Biochemist: What is the target, and where does the binder sit?

Structural biologist: It is an intracellular proteinase inhibitor BsuPI domain-containing protein from Bacillus coahuilensis, possibly just one domain of it. A 94-residue minibinder lies across a surface of strands, loops and a short helix. Structures and outcomes alike are computed by a predictive model, not measured, so real binding may differ.

Biochemist: The target sequence is MLKKFMYMVSLCLIVLSGCGTTEDSTIEGENGNGHSGIVAGEVESMLEETGDLTYVYTVKNQTEDEIPLSFTSSQRYDFELTNETGEVVYLHSSVTSYLQQLGEETIGQGEMLEYPIDITQVGLESGDYTLKAWMTPTDGPMYDSTIDISVE

The starting binder, our first template, is GYLLHYPVNYPYYDDANPEDPKKRKYIRFEIGITEDLNLKPDLFVYDPNKEKEKEEFLKNFLKLFEKFKKGMSIEEFKKEFHKLILKFIKKLRQ

Predicted complex (target, then binder):
């Protein structure tokens, strides 16, 4: 259930790329306006390589609200590797044991959570894989991010 | 306390983060095994269109757990459980 705050609806467009936009008109322009076209920020998730076969999974709250997340265990995130034929060859939670410990994480406005991923010990064959990560709150998986990686 | 605790919260839909909760398809369960080898209640949230796959997984898990209670090593149990989970996930993504 996503809630958007619409009470600041008078915003017009910032159209030119002088502010770092590269090109695509991120503007809703057609029409002007009337502000009916205000779009709130969203949660952004990403995977970034930090070294050979090591990554960081990041979830950034770009909305105007705090995001409370509840968990039924010490798990906060999970990830999987899929090979070129679409087969899942690794799921982190299937080889990890967690504490049964209720927990909460709140991602404040503008804040982020970061989780390390280390697949150096998985024993992957050379080839191309898809790495997908997600958070594991009680209400189901959220904020997934996917990148392609190559193992030599 | 628990000897082993496996929370699984797995998204098997093809698209990214759908905003509509009714379009989220995932399976969620927890399996706890106590030090005296009892199962704690498991919790399943699943897609009703995947009932056959869930039933097969549970059947195979219970067979594996019986072997564990009869003396399978914890190392062998973990290895077999991992294989069972990967097999289940492959079927969910079908």
């Amino acid at each position: 259930m996503l809630k958007k705050f619409m009470y600041m609806v008078s915003l017009c467009l910032i159209v030119l790329s002088g502010c770092g936009t590269t090109e695509d008109s991120t503007i809703e322009g057609e029409n002007g306006n009337g502000h009916s076209g205000i779009v709130a920020g969203e949660v952004e998730s990403m995977l970034e390589e930090t070294g050979d076969l090591t990554y960081v999974y990041t979830v950034k709250n770009q909305t105007e609200d705090e995001i409370p997340l509840s968990f039924t265990s010490s798990q906060r995130y999970d990830f999987e590797l899929t090979n070129e034929t679409g087969e899942v060859v690794y799921l982190h939670s299937s080889v990890t044991s967690y504490l049964q410990q209720l927990g909460e994480e709140t991602i404040g406005q503008g804040e982020m959570l970061e989780y390390p991923i280390d697949i150096t010990q998985v024993g992957l064959e050379s080839g191309d894989y898809t790495l997908k990560a997600w958070m594991t709150p009680t209400d189901g998986p959220m904020y997934d991010s996917t990148i392609d990686i190559s193992v030599e | 306390g628990y000897l082993l605790h496996y929370p699984v919260n797995y998204p098997y839909y093809d698209d990214a983060n759908p905003e509509d909760p009714k379009k989220r398809k995932y399976i969620r369960f927890e399996i706890g095994i106590t030090e005296d080898l009892n199962l704690k209640p498991d919790l399943f949230v699943y897609d009703p269109n995947k009932e056959k796959e869930k039933e097969e997984f549970l059947k195979n898990f219970l067979k594996l757990f019986e072997k564990f209670k009869k003396g399978m090593s914890i190392e062998e149990f973990k290895k077999e459980f991992h294989k069972l989970i990967l097999k289940f996930i492959k079927k969910l993504r079908q």

Each trial mutates the binder and is compared with the template, the best design so far. What does H5→Y do?

Structural biologist: The modelled interaction gets much stronger, and this becomes the template. In the binder's first strand, histidine packs only against target Q100, whereas tyrosine also reaches S73, Y98 and L99. The larger ring probably fills this patch better. The pose shifts, bringing binder L86 against target V89 and Y90.

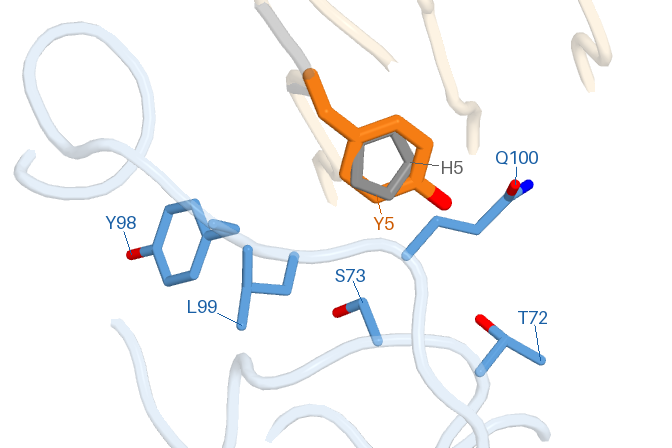
H5→Y near target S73, Y98, L99 and Q100, with the old binder overlaid on the new pose, the old side chain gray, the new orange and target residues blue. These views use one predicted model apiece and draw its polar contacts as dashes; the description keeps to bonds found in a majority of the models.

Biochemist: What about Y10→W/Y46→L?

Structural biologist: The calculation disfavors it. In the first strand, tryptophan keeps the hydrogen bond to target E80 and the packing on L91 and W134, but no longer packs against E80. It may fit less snugly, though loop position 46, off the interface, could also contribute.

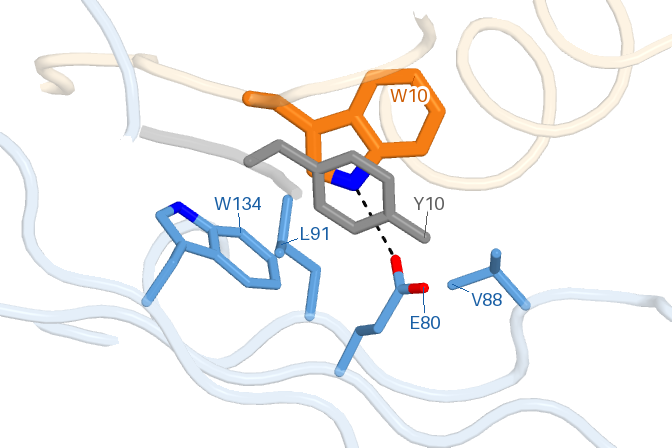
Y10→W beside target E80, L91 and W134.

Biochemist: And R28→H, in the second strand?

Structural biologist: It comes out behind in the prediction. Arginine hydrogen-bonds to target T72 and rests against T138, while histidine only grazes them, presumably because it is too short.

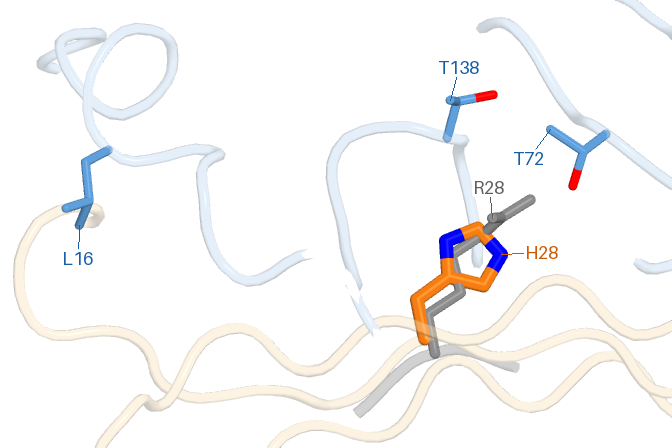
R28→H with target T72 and T138.

Biochemist: How does Y26→S/L58→Q fare?

Structural biologist: The modelled interaction weakens. Second-strand Y26 hydrogen-bonds to the backbone of target D139 and covers G140 and P141; little serine reaches only P141. In the first helix, glutamine gives up leucine's greasy contact with target F5. Either loss could be responsible.

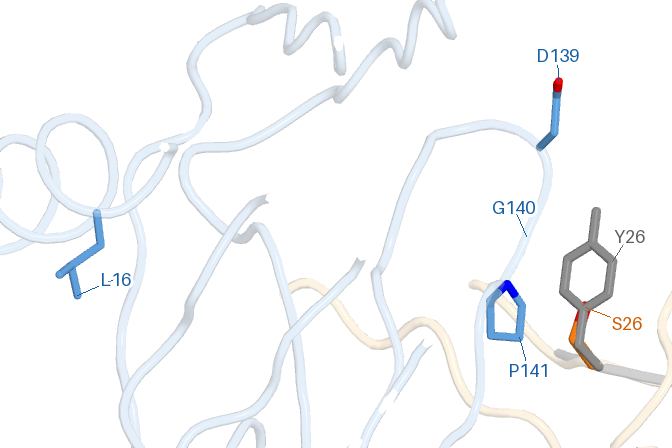
Y26→S near target D139, G140 and P141.

Biochemist: And Y26→L/E55→D?

Structural biologist: That falls far behind in the prediction. Leucine still covers target G140 and P141 but has no hydroxyl to offer D139. Both replacements of Y26 lose that bond, suggesting it matters, but neither comes alone. Position 55 makes no lasting contact, though aspartate could unsettle its helix.

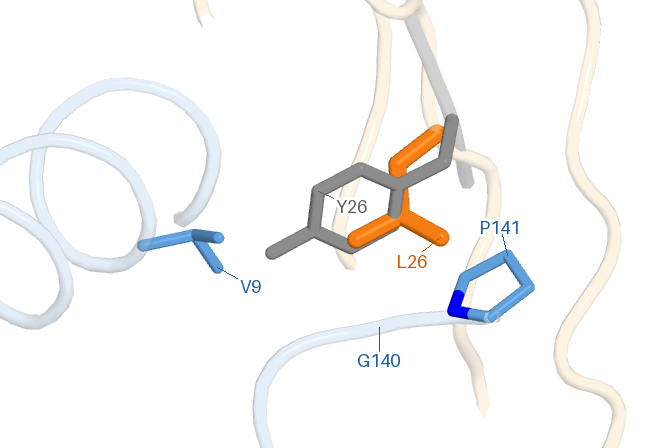
Y26→L near target G140 and P141, with the old binder overlaid on the new pose.

Biochemist: What happens with F44→Y, in the third strand?

Structural biologist: It is disfavored by the calculation. Neither ring holds a steady contact with the target, so the contacts don't explain why.

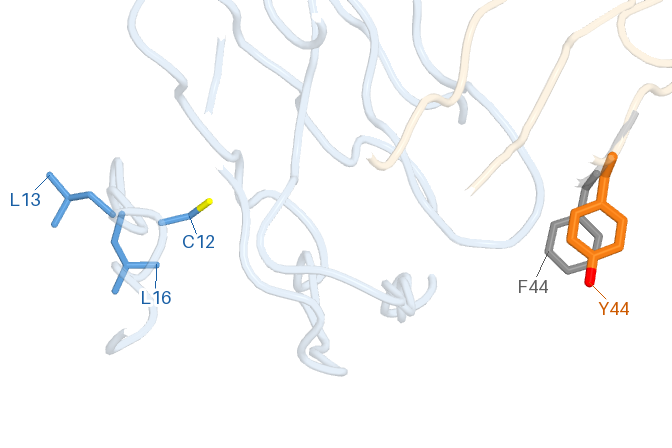
F44→Y with target C12, L13 and L16.

Biochemist: What about Y2→E/R93→A?

Structural biologist: The modelled interaction gets much weaker. Binder Y2, in a loop, packs against and hydrogen-bonds to target Q100, which glutamate hardly reaches. In the second helix, alanine loses arginine's salt bridge to target E80 and its contact with V88. The two losses can't be weighed separately.

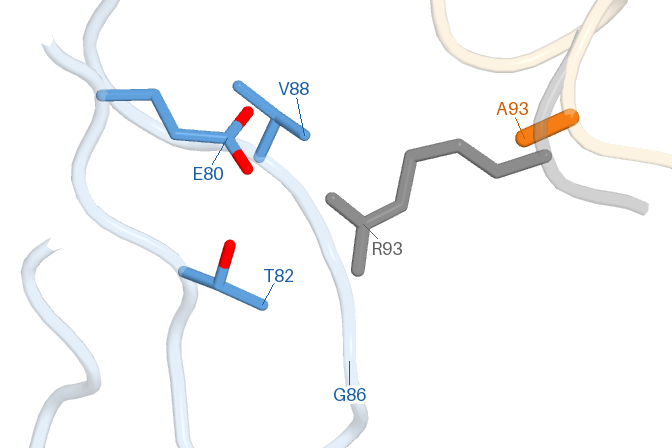
R93→A near target E80 and V88.

Biochemist: And E30→K/V45→L?

Structural biologist: The calculation strongly disfavors it. Second-strand lysine still hydrogen-bonds to target T72, but binder R28 stops doing so, and binder Y5 and N9 lose some packing. A positive charge beside R28 may displace it. Third-strand position 45 stays off the target, yet could share the blame.

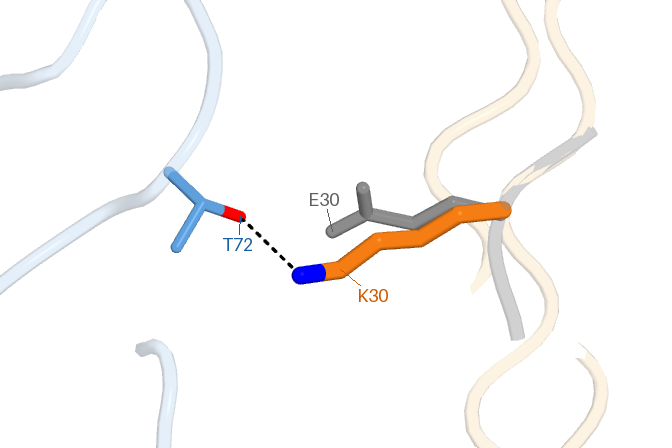
E30→K beside target T72, with the old binder overlaid on the new pose.

Biochemist: What does L43→G do?

Structural biologist: The prediction is about level, so the template stays. This third-strand position loses its contact with target V9, the pose shifts, and binder N9 gains a hydrogen bond to the backbone of target T136. These changes may offset each other.

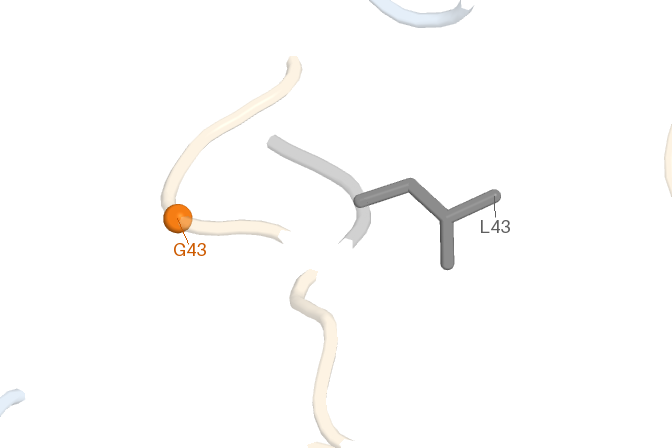
L43→G with the old binder overlaid on the new pose and no target residue close enough to draw.

Biochemist: How about Y6→L/F44→L?

Structural biologist: It comes out ahead in the prediction, and both mutations enter the template. First-strand Y6 only brushes target S93, S94 and T96, and neither leucine makes a steady contact. As the pose shifts, binder K78 gains a hydrogen bond to target S97, while binder Y2 loses its bond to Q100 and binder Y5 its packing on Y98. The contacts offer no clear explanation.

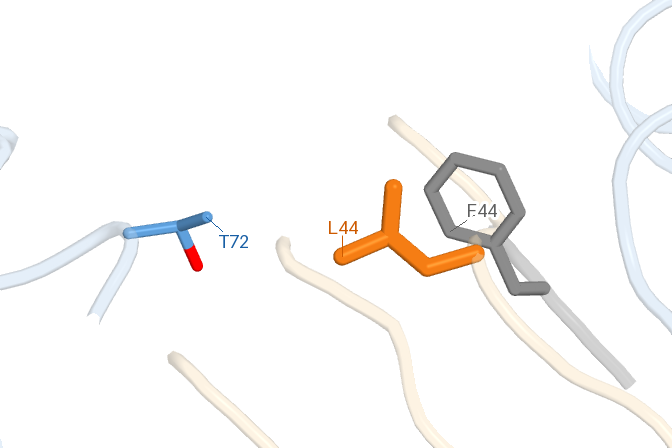
F44→L with target T72, the old binder overlaid on the new pose.

Biochemist: And Y5→E/L62→A?

Structural biologist: The modelled interaction gets weaker. Glutamate keeps target L99 and Q100 but trades S73 for Y98, and a charged chain probably covers this patch less well than a ring. First-helix position 62 has no steady target contact here, though alanine might loosen the binder's own packing.

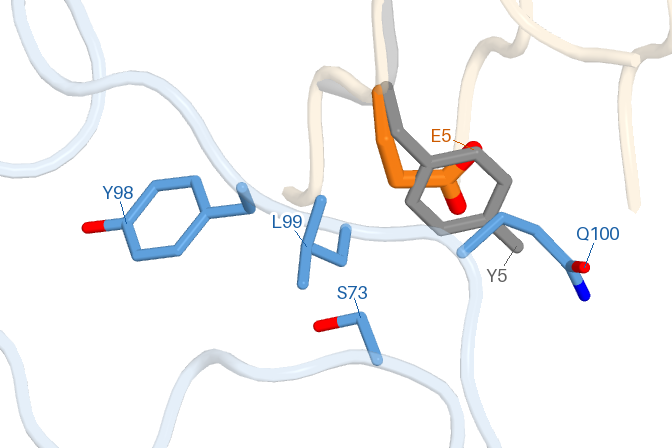
Y5→E among target S73, Y98, L99 and Q100, with the old binder overlaid on the new pose.

Biochemist: What about R24→T?

Structural biologist: The calculation is essentially indifferent, and the template is kept. The pose moves, but neither residue at this loop position engages the target steadily.

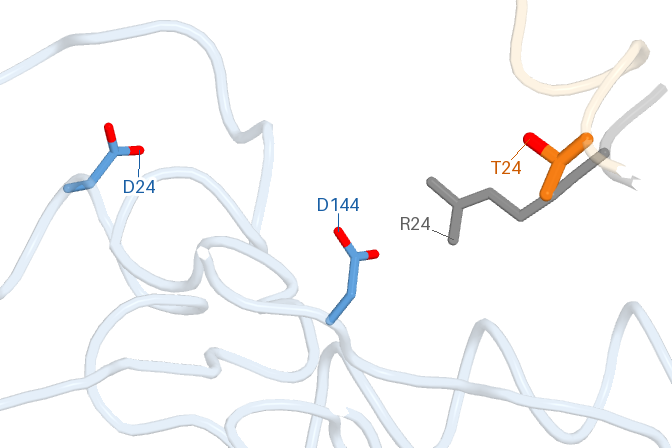
R24→T with target D24 and D144.

Biochemist: How does P7→N/H82→Q fare?

Structural biologist: It is favored by the calculation and becomes the template. Asparagine keeps proline's packing on target Q75 and Y98, and adds hydrogen bonds to S73 and, through its backbone, Q75. Unlike proline, it has a backbone NH to donate. In the second helix, glutamine keeps histidine's contacts with target Y90, S94 and V95 and adds a bond to the L91 backbone. The pose shifts, and binder Y5 forms backbone bonds with target S97 and Y98, although binder K78, L86 and I89 lose contacts. Better polar pairing plausibly helps, but neither mutation can take sole credit.

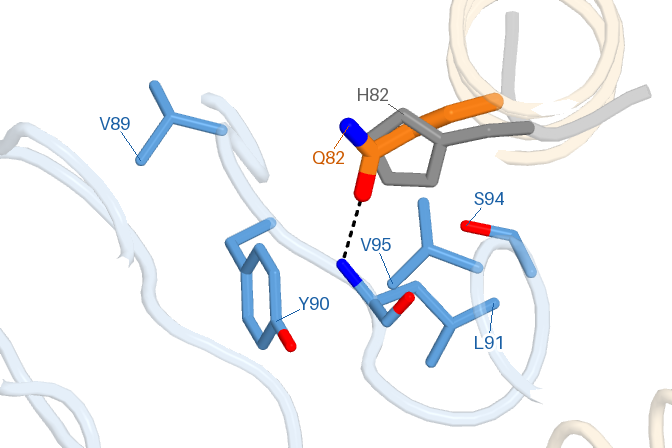
H82→Q among target Y90, L91, S94 and V95.

Biochemist: And N9→A?

Structural biologist: The modelled interaction is about unchanged, so N9 stays. Alanine loses the hydrogen bond to target Q75 but keeps the backbone bond to W134 and the packing on T136, suggesting this first-strand position works mainly through its backbone. Binder R28 rearranges, and binder R93 loses its salt bridge, with no evident net cost.

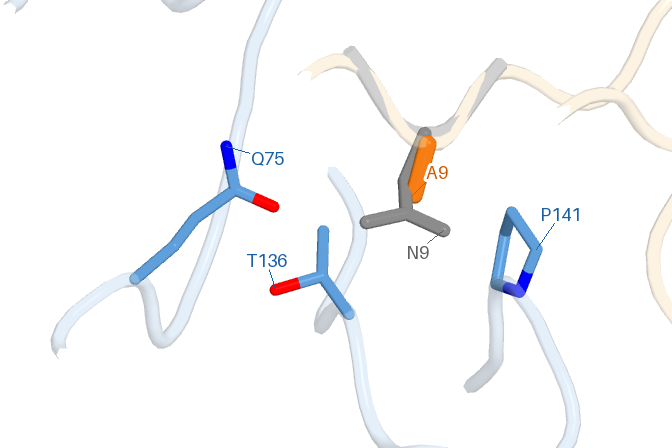
N9→A near target Q75 and T136.

Biochemist: What about Y5→F/L44→Q?

Structural biologist: It comes out behind in the prediction. Phenylalanine preserves tyrosine's contacts, but glutamine loses the one that binder L44 now makes with target V9. The pose shifts, and binder L39 and L62 leave target F5. I suspect the polar residue against this hydrophobic helix, though the missing hydroxyl can't be excluded.

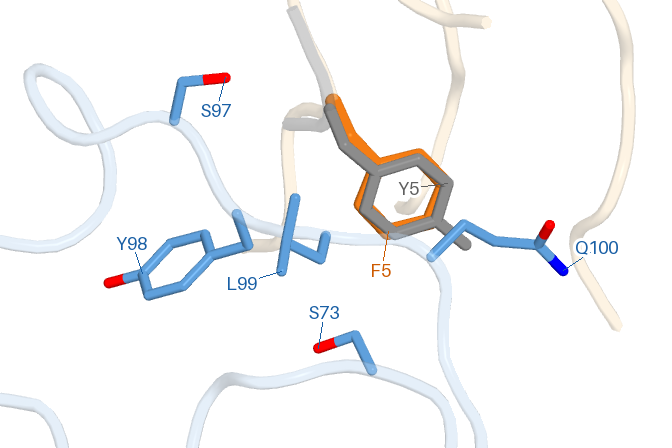
Y5→F among target S73, S97, Y98 and Q100.

Biochemist: And Y5→E alone?

Structural biologist: The calculation disfavors it. The backbone bonds to target S97 and Y98 survive, but packing moves from S73 to L99. With nothing else mutated, this points to the side chain itself, with tyrosine apparently the better fit.

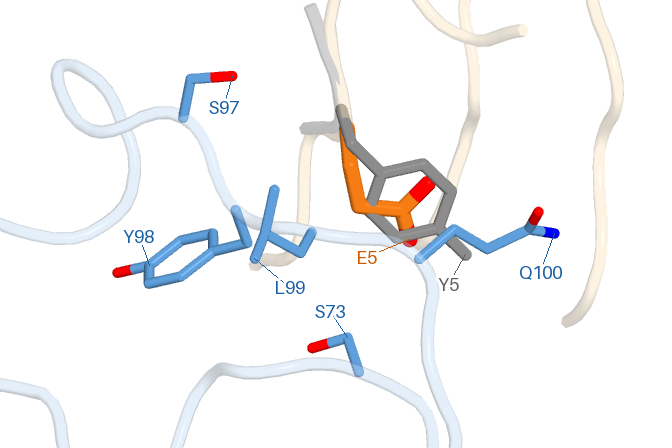
Y5→E among target S73, S97, Y98, L99 and Q100.

Biochemist: What does K22→P/L86→K do?

Structural biologist: It is heavily disfavored by the calculation, and no reliable pose emerges, so the new contacts are unknown. In the template, second-helix L86 rests on target V88 and V89, a nonpolar spot likely to suit lysine poorly. Binder K22 has no steady contact, but proline could distort its loop.

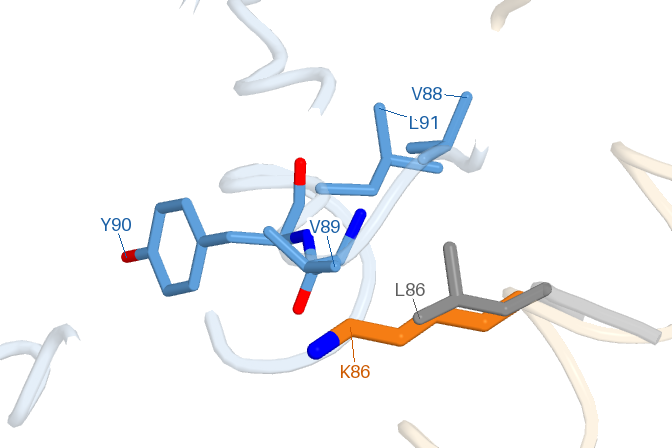
L86→K near target V88 and V89, with the variant overlaid on the earlier design's pose.

Biochemist: And Y5→V/L62→V?

Structural biologist: The modelled interaction weakens. Valine at position 5 keeps the backbone bonds but misses target S73. Binder L62 now lies against target L2 and F5, and valine reaches only L2. Both replacements may simply be too short.

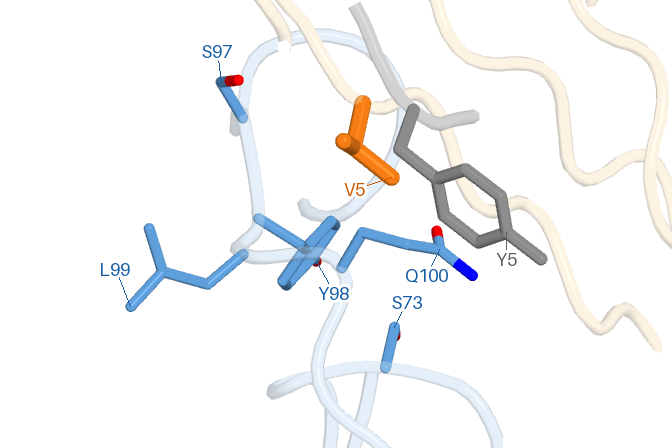
Y5→V among target S73, S97, Y98 and Q100.

Biochemist: Which design is best overall?

Structural biologist: The one carrying H5→Y/Y6→L/P7→N/F44→L/H82→Q. It comes out far ahead of the start in the prediction, with a confidently modelled interface.

Its sequence is GYLLYLNVNYPYYDDANPEDPKKRKYIRFEIGITEDLNLKPDLLVYDPNKEKEKEEFLKNFLKLFEKFKKGMSIEEFKKEFQKLILKFIKKLRQ

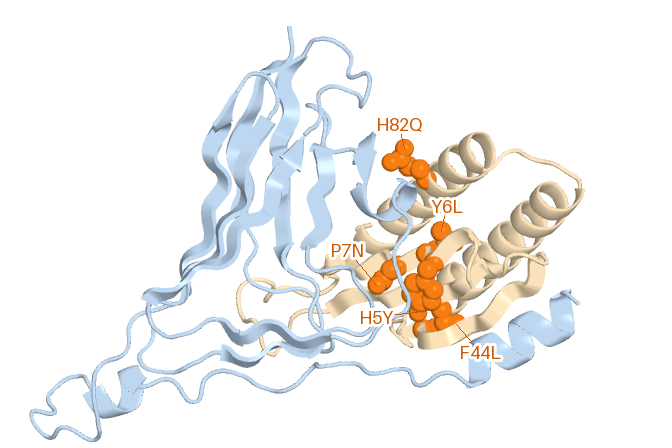
The final complex, with the target pale blue, the binder pale orange and side chains that differ from the start as orange spheres.

Biochemist: So what does this target want from a binder?

Structural biologist: The predictions favor a first strand that offers backbone hydrogen bonds, with tyrosine at binder position 5 spanning target S73, Y98 and Q100. They also favor long R28 reaching target T72 and T138. Those choices have single-mutation support, while position 9 tolerates alanine.

Paired mutations suggest, less firmly, amides at binder positions 7 and 82, and keeping Y2 at target Q100, Y10 at E80 and W134, Y26 at the D139 loop, E30 at T72 and R93 near E80. They also point to leucines at binder positions 44, 58 and 62 against the target's N-terminal helix, and at 86 against its V88 and V89.

The predictions argue against glutamate at binder position 5, histidine at 28 and tyrosine at 44, and more tentatively against lysine at 30, losing the Y26 hydroxyl, or putting polar side chains on those hydrophobic patches.